Editing a nanobody against methionine–tRNA ligase

The target, methionine–tRNA ligase (possibly a single domain): MITYDDFKKLELRVAVIKEASFHPDADKLYVLKIDSGGTEKQLVAGIRQHYLPEELIGKQIIIIDNLEPKAVRGIMSNGMLLAASDEDGLSLICPDKPRKPGSTVK

The starting nanobody binder, numbered sequentially like the target: QVQLQESGGGLVQPGGSLRLSCAASGRISSDDDMGWFRQAPGKGREFVASIDWVVGDTDYTDSVKGRFTISRDNAKNTMYLQMNNLKPEDTATYYCARQDNPYGLDEPSDVKHWGQGTQVTVSS

All structures and binding outcomes here are computed predictions, not measurements.

Trial 1 changes the binder's aspartate 33 to glutamate. Asp33, in CDR1, forms a salt bridge with target Lys28. Would this edit mature affinity?

Prediction: No, affinity stays about flat. Glu33 makes the same bridge, apparently gaining nothing from its extra length. The starting design stays.

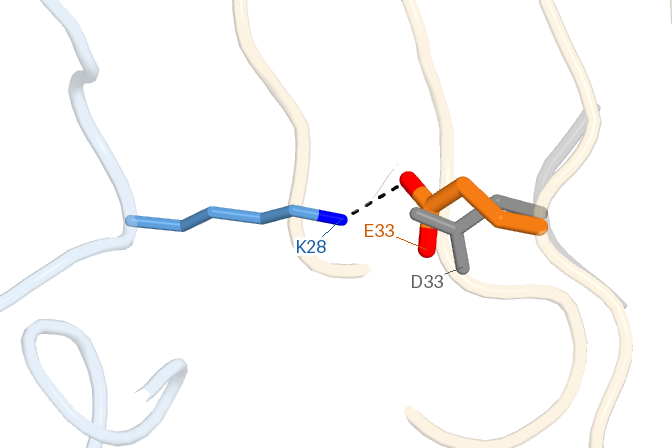
Aspartate 33 to glutamate beside target Lys28, with the old side chain gray, the new one orange and target residues blue. The close-ups each come from a single predicted structure, whose polar contacts are dashed; only those that persist from model to model count as bonds in the text.

Trial 2 changes aspartate 52 to tyrosine in CDR2 and leucine 105 to tyrosine in CDR3. The old residues only graze target Lys28 and Arg73, respectively. Gain, loss or wash?

Prediction: Gain, and both edits carry forward. Tyr52 packs against target Lys28 and Gly46, and Tyr105 against Arg73. Binder Asp31 and Ser50 gain hydrogen bonds to target Ser85 and Lys28, while binder Val55 leaves target His50. Aromatic rings plausibly suit the long stems of lysine and arginine, though neither edit earns the credit alone.

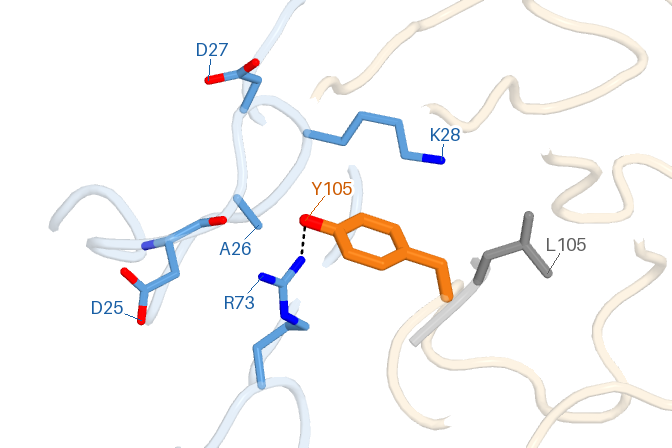
Leucine 105 to tyrosine, with target Asp25 through Lys28 and Arg73.

Trial 3 changes serine 50 to valine and aspartate 106 to asparagine. Ser50, in CDR2, hydrogen-bonds to target Lys28. Asp106, in CDR3, holds target Arg73 through packing, a salt bridge and a hydrogen bond to its backbone. Would binding match the best design so far?

Prediction: No, it would fall sharply, and the pair is dropped. No reliable complex emerges. Losing the hydroxyl, the charge or both could be responsible.

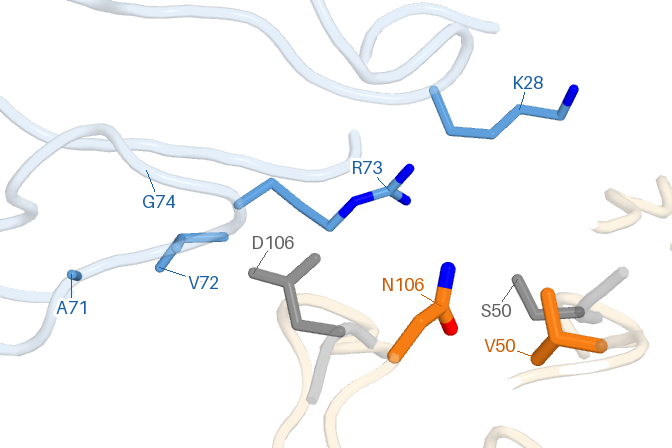
Aspartate 106 to asparagine and serine 50 to valine, with target Lys28 and Ala71 through Gly74.

Trial 4 changes asparagine 101 to tyrosine and tyrosine 105 to valine, both in CDR3. Asn101 has no lasting target contact, and Tyr105 rests on target Arg73. Is this a gain-of-affinity pair?

Prediction: No, it reduces affinity and is set aside. Tyr101 reaches target Lys70, but Val105 makes no stable contact, and binder Asp31 loses its bond to target Ser85. Valine is probably too short to replace the ring.

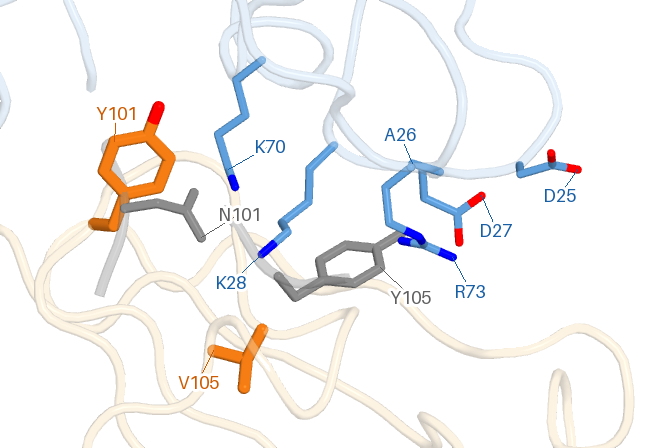
Tyrosine 105 to valine and asparagine 101 to tyrosine, with target Asp25 through Lys28, Lys70 and Arg73.

Trial 5 revisits aspartate 33 to glutamate, now in the design carrying Tyr52 and Tyr105. Asp33 still pairs with target Lys28. Is affinity expected to increase?

Prediction: No, a decrease is expected, so Asp33 stays. Glu33 keeps the salt bridge, but binder Asp31 loses its hydrogen bond to target Ser85. The longer side chain may disturb CDR1. An edit that looks neutral in one background can be costly in another.

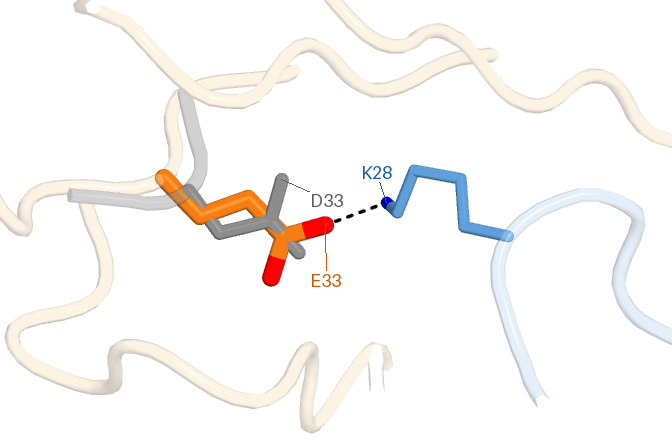
Aspartate 33 to glutamate, with target Lys28.

Trial 6 changes serine 50 to tyrosine and aspartate 106 to tryptophan. Ser50 bonds to target Lys28, and Asp106 grips target Arg73. Could these edits weaken the interaction?

Prediction: Yes, they likely weaken it greatly, and neither is kept. The binder finds no dependable placement. Large rings may crowd these sites and, as in trial 3, both the serine and the acid are gone.

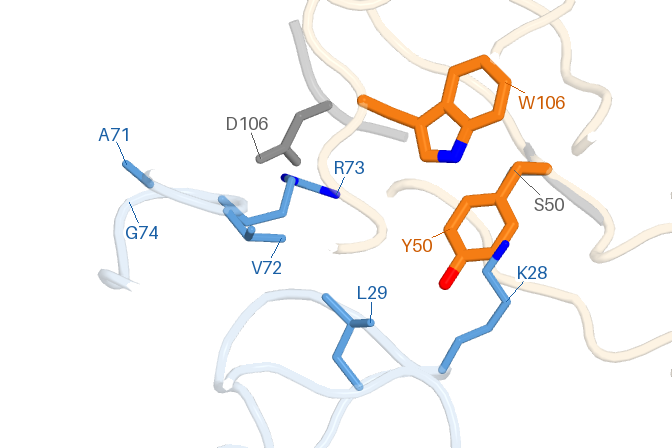
Aspartate 106 to tryptophan and serine 50 to tyrosine, overlaid on the earlier design's pose, with target Lys28, Leu29 and Ala71 through Gly74.

Trial 7 changes aspartate 33 to threonine and aspartate 59 to proline. Asp33 pairs with target Lys28. Asp59, in CDR2, lies against target Ala26, Asp27 and Lys28, bonding to the backbone of Asp27 despite their like charges. Would this count as affinity maturation?

Prediction: No, it erodes affinity severely and is discarded. The modelled binding position is too uncertain to read contacts from. Threonine cannot form the salt bridge, and proline may distort the backbone, so either could be the cause.

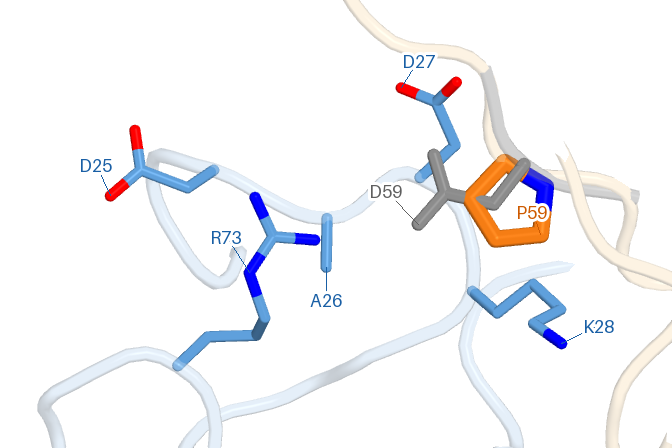
Aspartate 59 to proline, overlaid on the earlier design's pose, with target Asp25 through Lys28 and Arg73.

Trial 8 changes isoleucine 51 to leucine and tyrosine 105 to arginine. Ile51, in CDR2, only brushes target Lys28, while Tyr105 lies on target Arg73. Is that a gain, a loss or a wash?

Prediction: A large loss, leaving the best design so far unchanged. No trustworthy pose results. Arg105 would bring positive charge beside target Arg73, a plausible problem, although Leu51 may contribute.

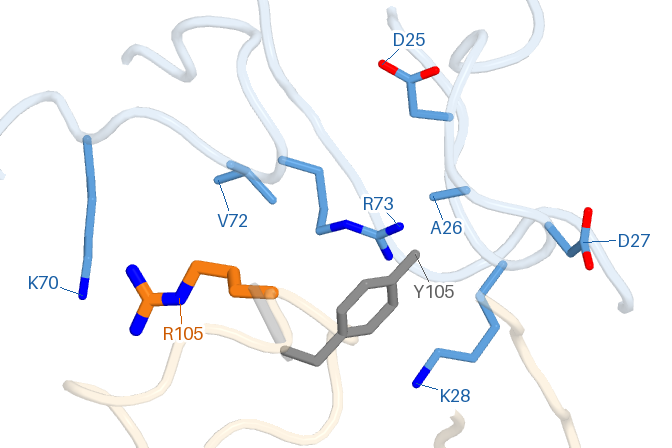
Tyrosine 105 to arginine, with target Asp25 through Lys28, Lys70, Val72 and Arg73.

Trial 9 changes tyrosine 103 to leucine. This CDR3 tyrosine packs against target Leu67 and Val72. With only this difference, would binding remain the same?

Prediction: No, it would increase, and Leu103 carries forward. Leucine makes only light contact with target Leu29, Val44 and Val72, so the contacts do not readily explain the gain. A smaller, wholly nonpolar side chain may sit more comfortably in this hydrophobic patch.

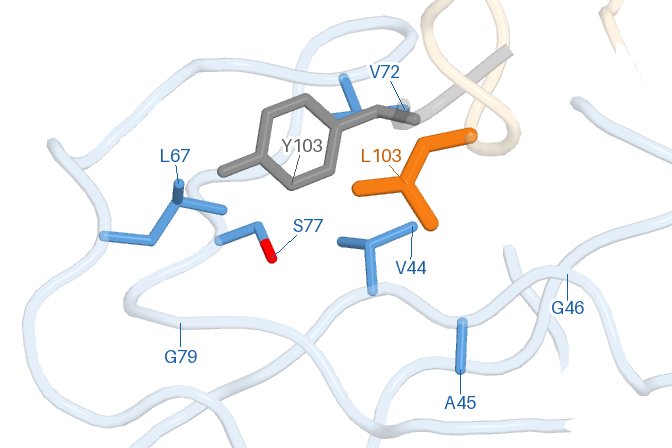
Tyrosine 103 to leucine, with target residues including Val44, Leu67, Val72 and Ser77.

Trial 10 changes aspartate 31 to arginine in CDR1 and glutamate 107 to aspartate in CDR3. Asp31 hydrogen-bonds to target Ser85, and Glu107 has no consistent partner. Does this pair gain affinity?

Prediction: Yes, affinity improves, and both edits are kept. Arg31 has no lasting contact, but Asp107 forms a salt bridge with target Lys70. In the binder framework, Tyr60 bonds through its backbone to target Arg73, Lys65 bonds to the backbone of target Asp25, and Asp62 nears that same acid. CDR2 gives up contacts with target Asp27, Gly46 and Gln49. The new bridge may help, but the shifted interface leaves the credit uncertain.

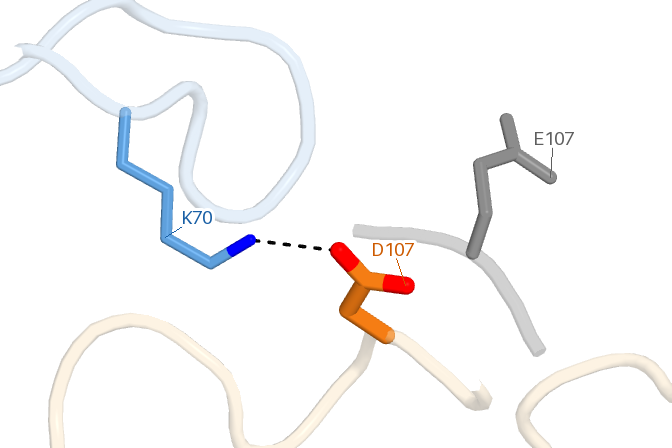
Glutamate 107 to aspartate, with target Lys70.

Trial 11 changes aspartate 57 to glutamate and aspartate 106 to glutamate. Asp57, in CDR2, nestles against target Lys28, Gln49 and His50, hydrogen-bonding to the histidine. Asp106 touches target Arg73 and bonds to its backbone. Should we expect higher affinity?

Prediction: No, a large decrease is expected, and both aspartates stay. The complex cannot be modelled with confidence. Since the charges are preserved, side-chain length probably matters at one or both sites.

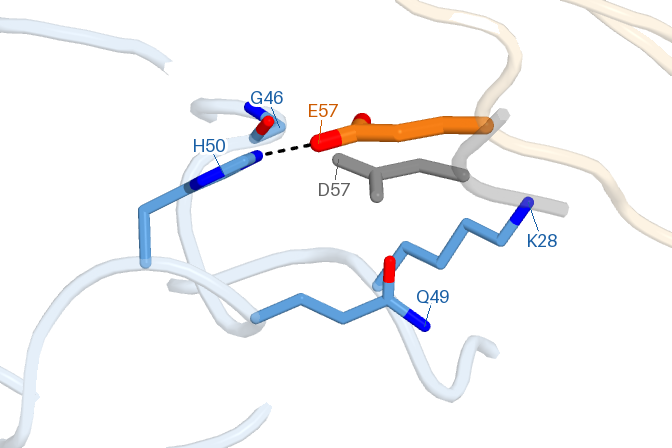
Aspartate 57 to glutamate, with target Lys28, Gly46, Gln49 and His50.

Trial 12 changes aspartate 57 to glutamine and leucine 103 to tyrosine. Asp57 bonds to target His50, and Leu103 now packs against target Val72 and Met80. Could the interaction weaken?

Prediction: Yes, likely by a lot, so neither edit survives. No convincing arrangement emerges. This reverses the gain of trial 9, and the longer, uncharged Gln57 may add to the cost.

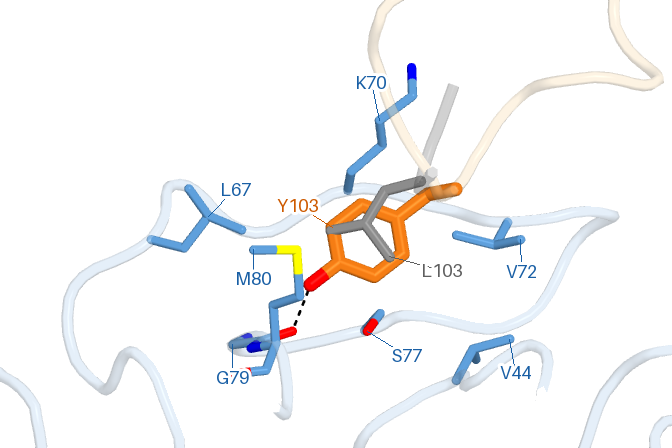
Leucine 103 to tyrosine, with target residues including Val44, Leu67, Val72 and Met80.

Trial 13 changes aspartate 57 to glycine and leucine 103 to isoleucine. Asp57 sits among target Lys28, Gln49 and His50, and Leu103 against Val72 and Met80. Would these edits mature affinity?

Prediction: No, they erode it heavily and are dropped. Gly57 only skims target Lys28 and Gln49 and loses His50, while Ile103 keeps Val72 but loses Met80. Binder Tyr52 and Asp107 gain packing on target Gly46 and Lys70, apparently too little to compensate.

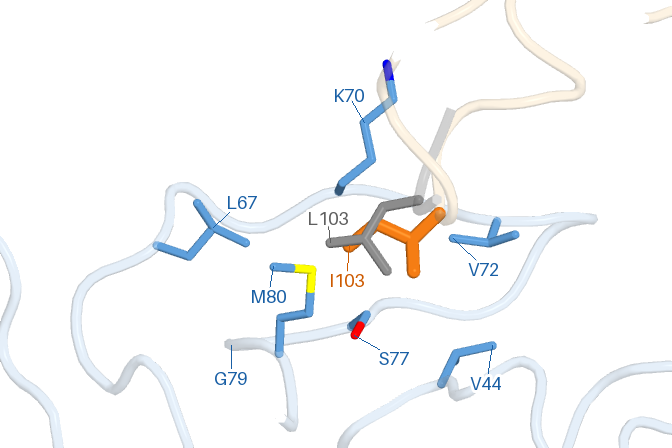
Leucine 103 to isoleucine, with target residues including Val44, Leu67, Val72 and Met80.

Trial 14 changes tyrosine 52 to arginine and proline 102 to glycine. Tyr52 now packs against and hydrogen-bonds to target Ser85, while Pro102, in CDR3, rests on target Met80. Gain, loss or wash?

Prediction: A large loss, and the pair is not kept. Arg52 bonds to the backbone of target Gly46 but approaches the like charge of Lys28. Gly102 and binder Leu103 both lose target Met80, and two framework hydrogen bonds vanish, despite new contacts with target Gln49 and Arg73. Repulsion and a looser CDR3 are both plausible causes.

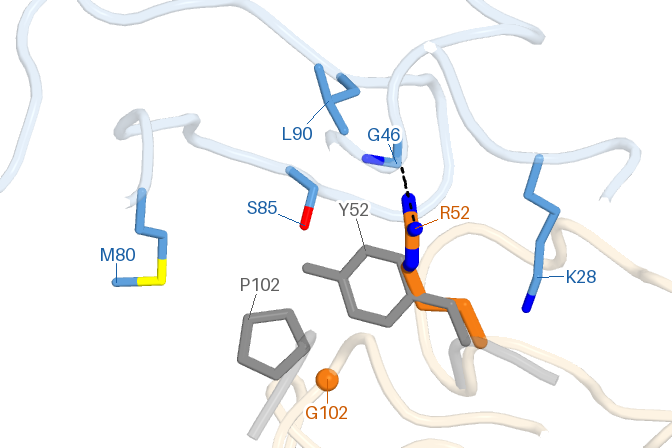
Tyrosine 52 to arginine and proline 102 to glycine, with target Lys28, Gly46, Met80, Ser85 and Leu90.

Trial 15 changes valine 55 to isoleucine. Val55, in CDR2, touches target His50 and Gly89. Would binding stay level with the best design so far?

Prediction: Yes, it would remain about the same, so Val55 stays. Ile55 keeps both contacts and adds target Asp86 and Leu90. The site seems to have room for the extra carbon without rewarding it.

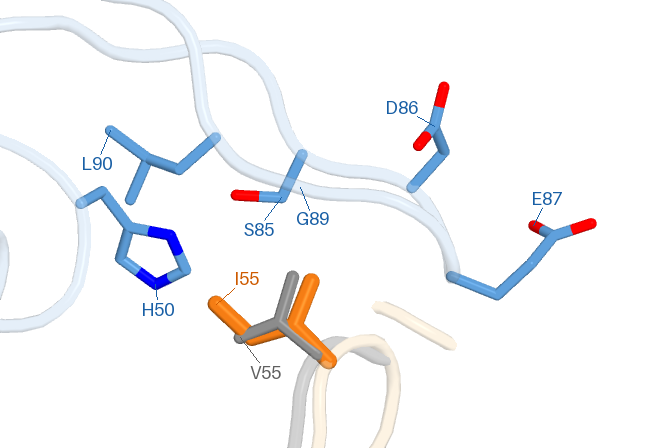
Valine 55 to isoleucine, with target residues including His50, Asp86, Gly89 and Leu90.

Trial 16 changes serine 50 to threonine and leucine 103 to phenylalanine. Ser50 now only grazes target Lys28, and Leu103 lies against target Val72 and Met80. Are these gain-of-affinity substitutions?

Prediction: No, together they reduce affinity and are set aside. Thr50 has no stable contact, while Phe103 spreads across target Leu67, Lys70, Val72, Ser77 and Met80. Touching more need not mean fitting better: the ring may be too bulky, as tyrosine seems to be, though Thr50 could be responsible.

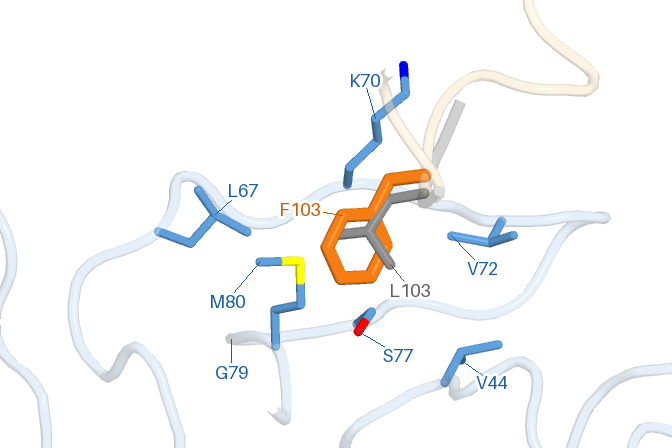
Leucine 103 to phenylalanine, with target residues including Leu67, Lys70, Val72, Ser77 and Met80.

The best design overall comes from trial 10 and carries Arg31, Tyr52, Leu103, Tyr105 and Asp107. It has a confidently modelled interface and is predicted to bind far better than the start.

Its sequence: QVQLQESGGGLVQPGGSLRLSCAASGRISSRDDMGWFRQAPGKGREFVASIYWVVGDTDYTDSVKGRFTISRDNAKNTMYLQMNNLKPEDTATYYCARQDNPLGYDDPSDVKHWGQGTQVTVSS

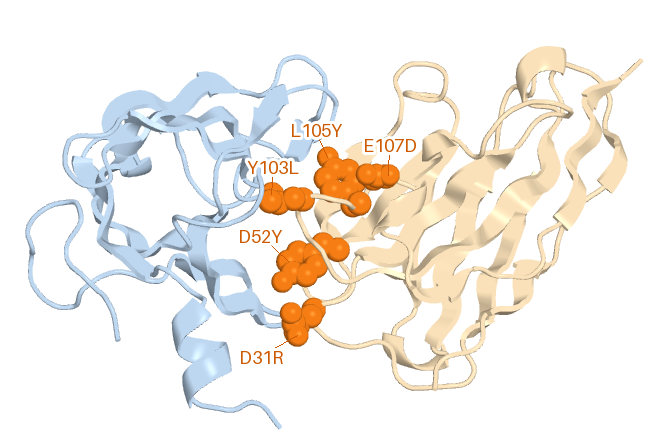
The final complex, with the target pale blue, the binder pale orange and side chains that differ from the start as orange spheres.

For this target, the predictions favor short acids facing its basic and polar residues: binder Asp33 at target Lys28, Asp57 at His50, Asp59 and Asp106 at Arg73, and Asp107 and Asp110 at Lys70. They favor tyrosine at binder position 52, against target Ser85, and at 105, across target Lys28, Leu29 and Arg73. The hydrophobic patch around target Val72 and Met80 is best served by binder Pro102 and Leu103, and valine suffices at 55.

The predictions argue against rings at binder position 103, lengthening the aspartates, placing arginine at 52 or 105 near the target's positive charges, and replacing Ser50, Asp57 or Asp106. Most of these warnings come from paired edits, so the clearest single lesson is the predicted preference for leucine over tyrosine at 103.